Client: A phenylalanine beside an open strand edge marks this site on a bacterial cupin. How does my minibinder meet it?

Target: MEQPTIKHISTQKPEALAALIEPKPNQVVSMALSNSDHIYMTLFSFADGEMVSEEEYTGTTMYYLLEGETKITRQGREHRLKAGDVLAVPAQELHAVGGLAAFKMLQITITE

Starting binder: MDALEEVIKKFKEGGNVNVRLEIDDGEPAAIYVDMPDLDDELIEEIKDALYRVYPDAVELENYPFPGYKISLALR

A model of the two together, with the target as the first chain:
């Protein structure tokens, strides 16, 4: 049985994307929004102080900040983001996310 | 606080881990643990604690994420 390509997003009424995920203390919470071999969409909620240490992905990744403020660190540089900002990270490039106040963001990774 | 949250709190208070919990349909589906400073004994201790809560957890074979020292499917 084929699963839906877009997961957890209503076909009945518009909703704020940030409202679909709730923070949990002491952790980063995530929820996959897609079912695809090539397009990975993930919704994130970072609790205050939480981070993902350096990671890399096989595809180009875009981060879109939904709530709060954060930083993305790559190649020794910090990039600060606020709600509405986007930043792309090339495939196979190490980067870290967070470590500041709580925030929510959308991640989209596209592979070939 | 449920059993998984107690495990996460315990190891987070030790100061050496970052935890990402993946939710699917409102339930824990996977957990990823990141360690800025690698500690093989701590990895095993955390795994043991997680398996006590989720005895049927399975290590994820798509481990292309060098920042996550533990990647478990919880269901």
């Amino acid at each position: 049985m084929e699963q839906p390509t877009i997961k957890h997003i209503s076909t009945q009424k518009p909703e704020a994307l940030a409202a679909l995920i709730e923070p949990k203390p002491n952790q980063v919470v995530s929820m996959a929004l897609s079912n695809s071999d090539h397009i990975y969409m993930t919704l994130f909620s970072f609790a205050d102080g939480e981070m993902v240490s350096e990671e890399e992905y096989t595809g180009t990744t875009m981060y879109y900040l939904l709530e709060g403020e954060t930083k993305i660190t790559r190649q020794g540089r910090e990039h600060r983001l606020k709600a509405g900002d986007v930043l792309a990270v090339p495939a196979q490039e190490l980067h870290a996310v967070g470590g500041l106040a709580a925030f929510k963001m959308l991640q989209i990774t596209i592979t070939e | 606080m449920d059993a998984l949250e107690e495990v996460i709190k315990k190891f987070k208070e030790g100061g050496n881990v970052n935890v990402r919990l993946e939710i699917d349909d409102g339930e824990p589906a996977a957990i990823y643990v990141d360690m800025p400073d690698l500690d093989d004994e701590l990895i095993e201790e955390i795994k043991d604690a997680l398996y006590r809560v989720y005895p049927d957890a399975v290590e994820l074979e798509n481990y292309p994420f060098p920042g996550y020292k533990i990647s478990l499917a919880l269901r």

Consultant: Every structure and binding effect here is computed, not measured. The binder's first strand pairs with the target's edge, making backbone hydrogen bonds to Val28 and Ser30, and binder Arg20 lies against that phenylalanine, Phe44. The binder's first helix faces target Lys24 and Asn26, while its other strands and a loop follow target Ser53 through Tyr57. Each mutant is built on and compared with the incumbent, the best design so far.

Client: If we make Arg20Trp and Glu22Tyr, do we lose affinity?

Consultant: No, predicted affinity is kept. In the first strand, tryptophan retains arginine's contacts with target Val28 and Phe44 and its hydrogen bond to Ser30, and reaches Val52. Tyrosine settles against target Ser30 and Ala32 and bonds to Asn35. Losses elsewhere, including binder Asp24's bond to target His8, may offset this. The starting design stays.

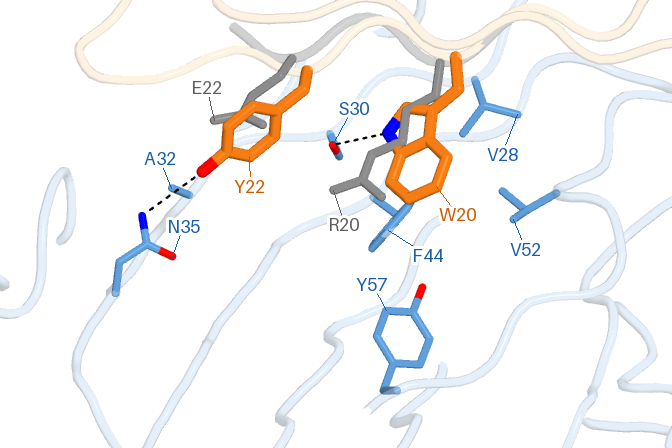
Arg20Trp and Glu22Tyr, with old side chains gray, new ones orange, and target residues including Val28, Asn35 and Phe44 blue. Each close-up shows one of several predicted models, with close polar atoms joined by dashes; some don't hold up in repeat predictions, and the text doesn't count them.

Client: Before I put Glu22Pro and Asp24Asn on the order sheet, do they hurt binding?

Consultant: Yes, predicted binding suffers badly. Asp24 forms a salt bridge with target Lys7 and a hydrogen bond with His8, whereas neutral asparagine only grazes His8. Proline may also strain the pairing strand, so either substitution could be responsible.

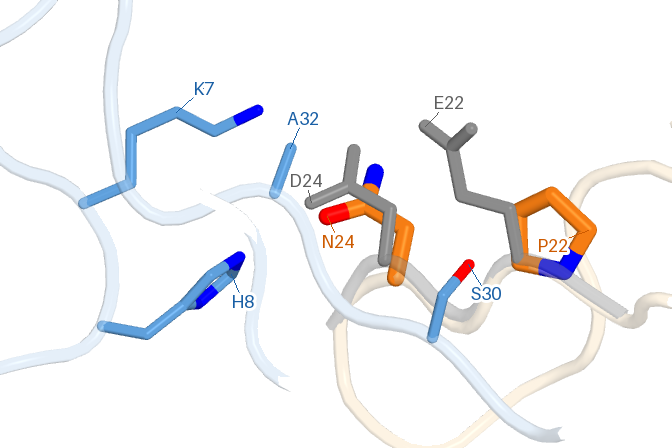
Glu22Pro and Asp24Asn with target Lys7, His8, Ser30 and Ala32.

Client: What does Lys12Leu do to the strength of the complex?

Consultant: Weakens it greatly, in the model. This first-helix lysine rests against target Asn26 and pairs with Glu50. Leucine keeps the Asn26 contact but has no charge for the salt bridge, the likely cause.

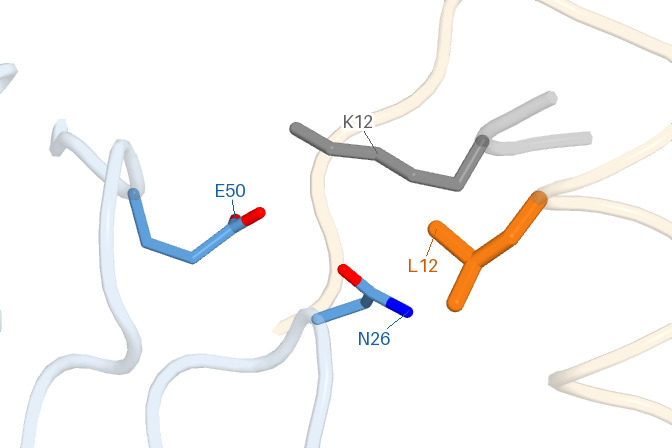
Lys12Leu with target Asn26 and Glu50.

Client: A basic question: what does Lys12Met do to affinity?

Consultant: Reduces it sharply, by prediction. Methionine is closer to lysine in length and flexibility and still meets target Asn26, yet the bridge to Glu50 again disappears. That points to charge as the missing ingredient.

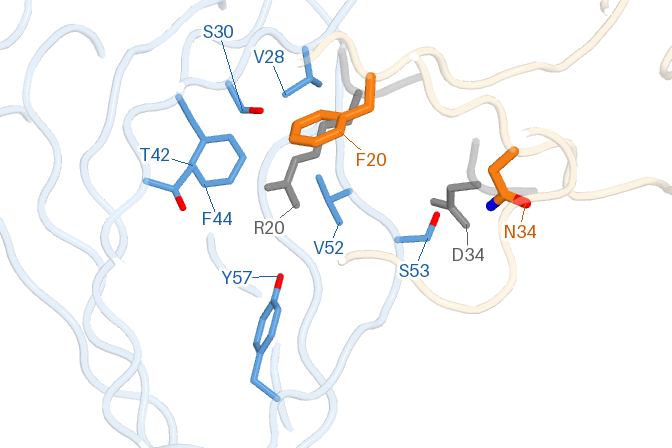
Lys12Met with target Asn26 and Glu50.

Client: If we make Arg20Phe and Asp34Asn, do we lose affinity?

Consultant: Yes, predicted affinity falls steeply. Phenylalanine still lies against target Val28, Ser30 and Phe44, but loses the hydrogen bond to Ser30. In the second strand, Asp34 bonds to the side chain and backbone of target Ser53, while asparagine finds no lasting contact. A carboxylate may be the better acceptor there, though the substitutions aren't separated.

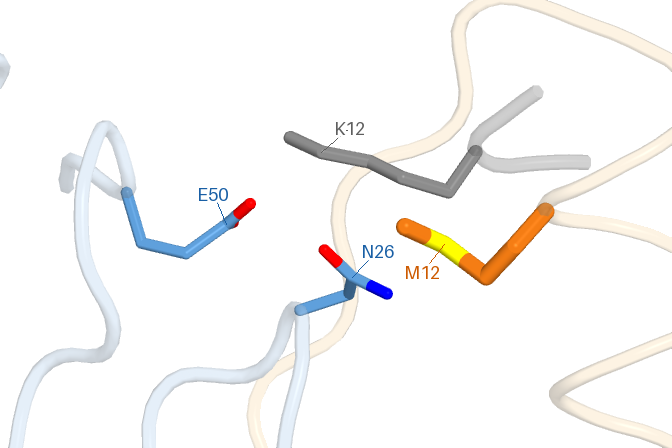
Arg20Phe and Asp34Asn with target Val28, Ser30, Phe44 and Ser53.

Client: Before I order Arg20Leu, does it hurt binding?

Consultant: No, it's predicted to be essentially neutral. Leucine gives up target Ser30 but stays against Val28 and Phe44, and binder Leu21 and Ile23 gain contacts with target Gln27 and Val29. Arginine's charge appears dispensable, but the incumbent is unchanged.

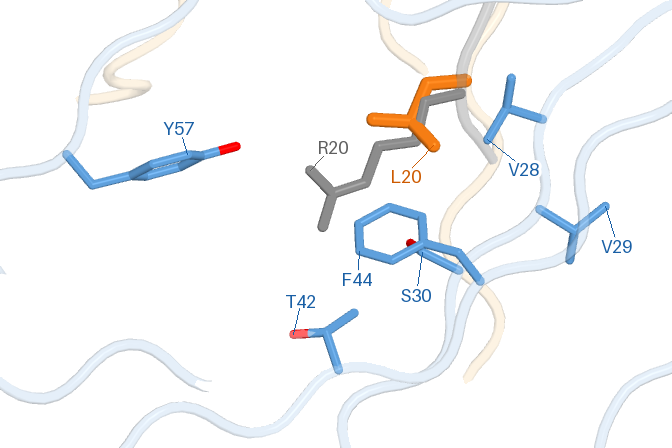
Arg20Leu with target Val28, Ser30 and Phe44.

Client: What does Arg20Ile do to the strength of the complex?

Consultant: Strengthens it, in the model. Isoleucine keeps target Val28 and trades Ser30 and Phe44 for Val52, while binder Phe65 now meets target Phe44. The neighbouring strand residues gain the same contacts as with leucine. Isoleucine branches next to the backbone, which suits strands and may explain its advantage over leucine. This mutant becomes the incumbent.

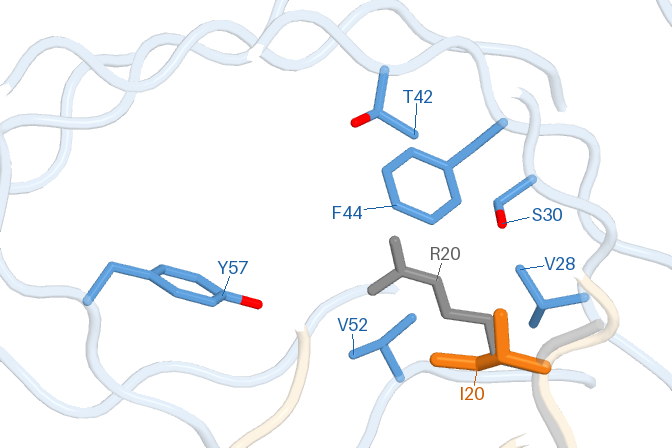
Arg20Ile with target Val28, Ser30, Phe44 and Val52.

Client: In simple terms, what does Glu5Val do to affinity?

Consultant: Reduces it, by prediction. Glu5 reaches from the first helix to form a salt bridge with target Lys24. Valine, short and uncharged, makes no stable contact, so the lost pairing probably explains the drop.

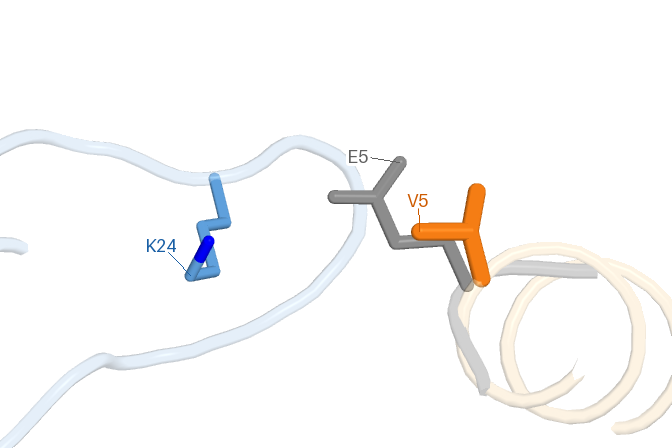
Glu5Val with target Lys24.

Client: If we make Lys9Leu and Ile20Phe, do we lose affinity?

Consultant: Yes, computed affinity falls. In the first helix, leucine meets target Asn26 more fully than lysine, and in the strand, phenylalanine touches the same valines as isoleucine. However, binder Glu5 loses its bridge to target Lys24, and binder Asn18 its bond to target Ser53. The bulky ring may shift the binder, though leucine could contribute.

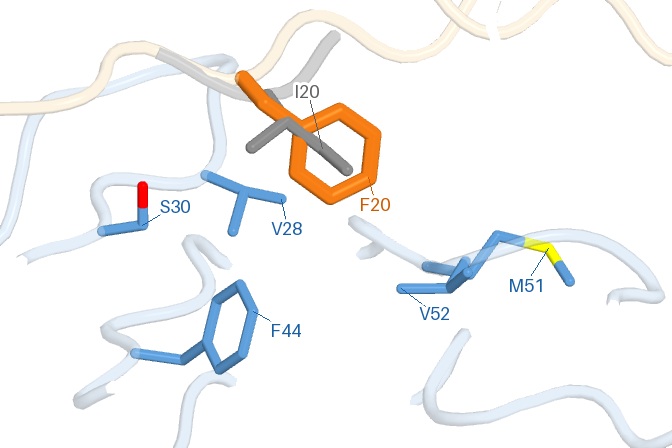
Ile20Phe with target Val28, Phe44 and Val52.

Client: Before I put Phe65Tyr and Pro66Lys on the order sheet, do they hurt binding?

Consultant: No, they're actually predicted to help. In the incumbent's loop, Phe65 sits against target Phe44 and Val52, and Pro66 only brushes target Glu55 through Tyr57. Tyrosine instead leans on target Glu55, and lysine bonds to that glutamate through its backbone. Replacing proline frees a backbone NH, and tyrosine may suit the polar surroundings, but neither earns sole credit. Both join Ile20 in the new incumbent.

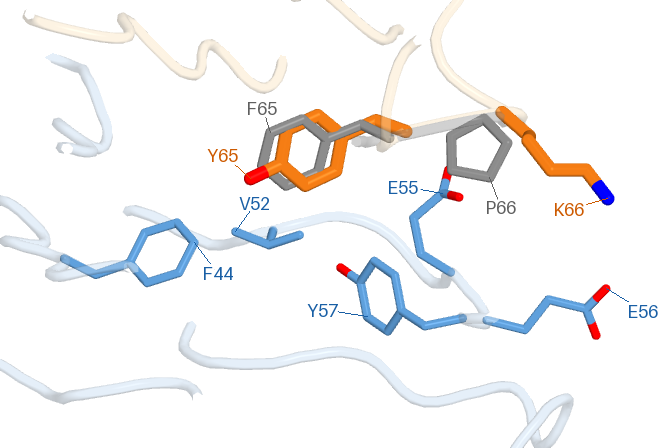
Phe65Tyr and Pro66Lys with target Phe44, Val52 and Glu55.

Client: What do Glu5Asp and Phe11Tyr do to the strength of the complex?

Consultant: Weaken it, in the model. In the first helix, aspartate keeps the bridge to target Lys24, and neither ring at position 11 engages the target. Elsewhere, binder Asn18 and Tyr68 lose hydrogen bonds to target Ser53, and binder Lys66 loses its bond to target Glu55. Perhaps the shorter acid tugs the binder over, or the added hydroxyl disturbs its fold.

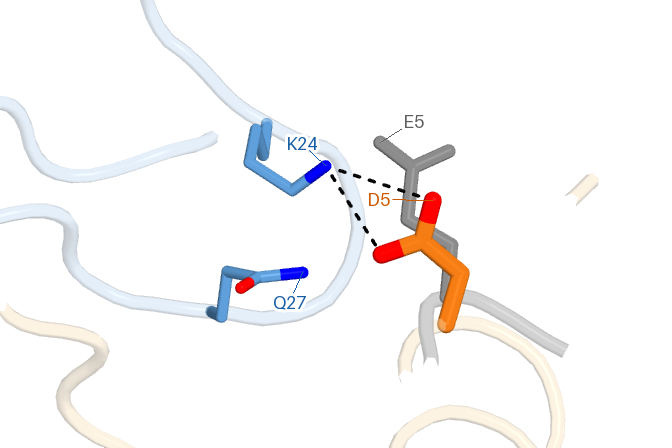
Glu5Asp with target Lys24 and Gln27.

Client: Another basic question: what does Tyr54His do to affinity?

Consultant: Reduces it, by prediction. Neither side chain at this loop position holds a target contact. Binder Asn18's bond to target Ser53 goes amid other rearrangements, but the contacts give no direct explanation.

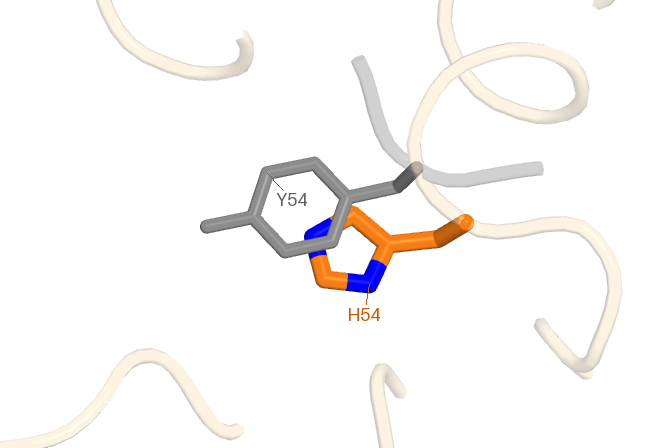
Tyr54His, with no target residue near enough to draw.

Client: If we make Tyr51Arg and Gly67Ser, do we lose affinity?

Consultant: No, modelled affinity is kept. Position 51, in the second helix, stays off the target. In the loop, serine preserves glycine's backbone bond to target Glu55 and adds bonds to that residue and the backbone of Glu54. These may merely replace bonds to water. Neither substitution is carried forward.

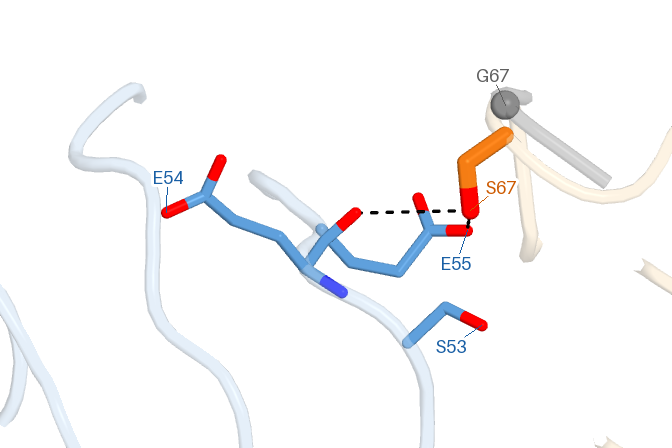
Gly67Ser with target Ser53, Glu54 and Glu55.

Client: Before I order Ile20Leu with Pro64Val, does the pair hurt binding?

Consultant: Yes, binding is expected to suffer greatly. Leucine keeps target Val28 but swaps Val52 for Phe44, and valine in the loop meets target Tyr57 more closely than proline. Meanwhile, binder Asp34 and Tyr68 lose their bonds to target Ser53. Altered strand packing, a looser loop or both could be responsible.

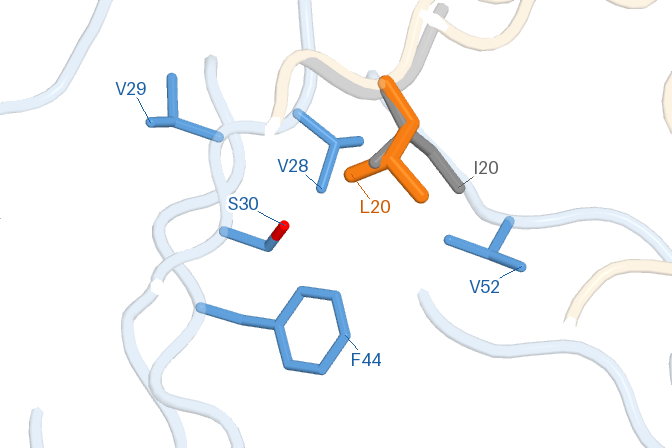
Ile20Leu with target Val28, Phe44 and Val52.

Client: What does Tyr65Leu do to the strength of the complex?

Consultant: Weakens it, in the model. Tyrosine's contact with target Glu55 goes, and leucine finds no replacement. Binder Gly67 also loses its bond to that glutamate, and binder Asn18 and Tyr68 theirs to target Ser53. The ring seems to help seat the loop.

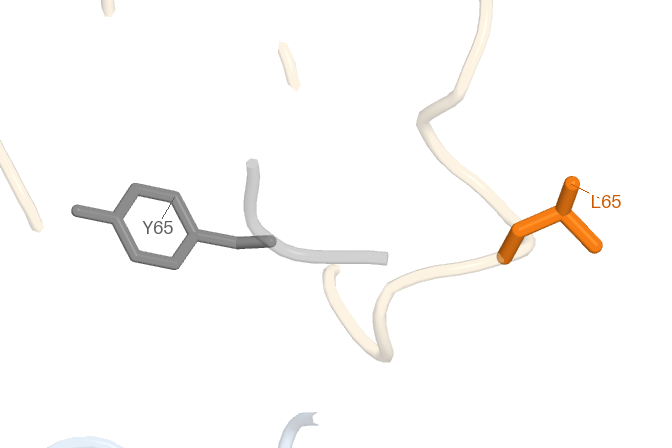
Tyr65Leu, with the old binder overlaid on the new pose and no target residue near enough to draw.

Client: Put simply, what do Leu38Ala and Tyr65Phe do to affinity?

Consultant: Reduce it, by prediction. Phenylalanine keeps target Glu55 and adds Phe44 and Val52, while loop position 38 stays off the target, so the contacts don't explain the decline. Tyrosine's hydroxyl may matter, or alanine may support the binder's fold less well.

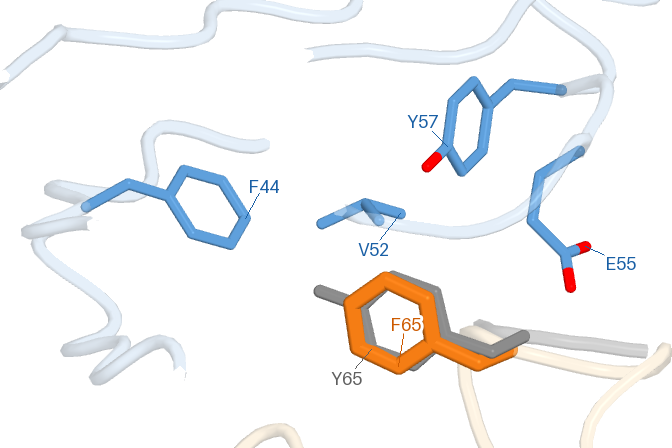
Tyr65Phe with target Phe44, Val52, Glu55 and Tyr57.

Client: If we make Lys9Leu and Asn18Arg, do we lose affinity?

Consultant: Yes, predicted affinity falls. Leucine, like lysine, only skims target Asn26 here. In the first strand, arginine exchanges asparagine's hydrogen bond to target Ser53 for contact with Met51, and binder Asp34 also lets go of that serine. This disruption is a plausible cause, though arginine's effect isn't isolated.

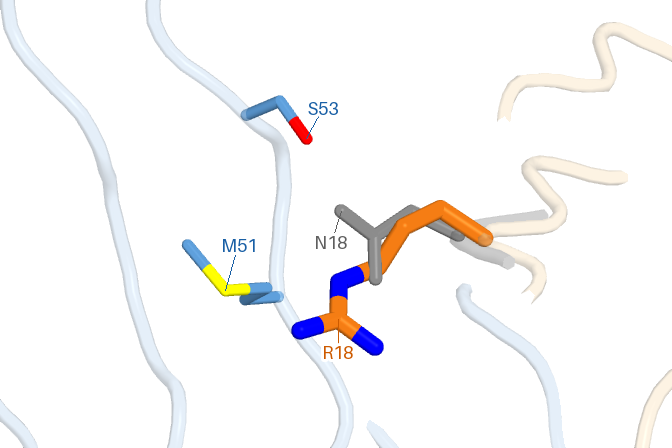
Asn18Arg with target Met51 and Ser53.

Client: Which design comes out best overall?

Consultant: The one carrying Arg20Ile, Phe65Tyr and Pro66Lys. It is predicted to bind far better than the start, with a confidently modelled interface.

Final binder: MDALEEVIKKFKEGGNVNVILEIDDGEPAAIYVDMPDLDDELIEEIKDALYRVYPDAVELENYPYKGYKISLALR

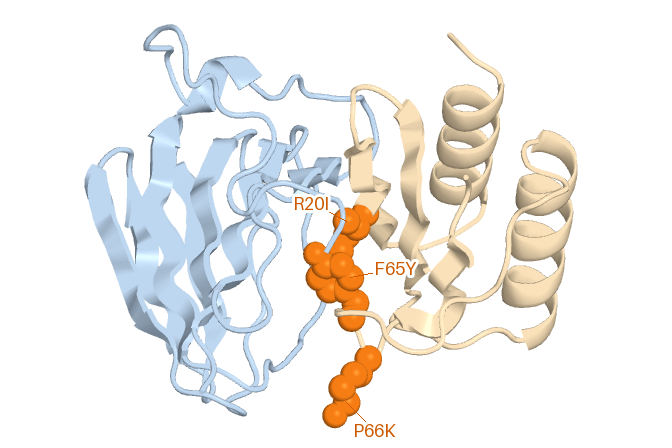
The final complex, with the target pale blue, the binder pale orange, and the side chains from Arg20Ile, Phe65Tyr and Pro66Lys as orange spheres.

Client: So what does this target want from a binder?

Consultant: The predictions favor a strand whose backbone, at binder Val19, Leu21 and Ile23, pairs with target Val28 and Ser30. At position 20 they favor compact, branched isoleucine against target Val28 and Val52. In the binder's loop, they prefer Tyr65 with Lys66, placing a ring against target Glu55 while the backbone at positions 66 and 67 bonds to it.

Around that centre, they favor complementary charges: binder Glu5 for target Lys24, binder Lys12 for target Glu50 and, less certainly, binder Asp24 for target Lys7. They also favor keeping target Ser53 hydrogen-bonded to the binder's short, polar Asn18 and Asp34 and its Tyr68.

They argue against hydrophobic replacements at binder positions 5 and 12, and against leucine at 65. Paired substitutions add cautions about proline in the pairing strand and phenylalanine or leucine in place of Ile20. Extra contacts alone don't ensure better predicted binding, and even a residue off the interface, such as binder Tyr54, can be worth keeping.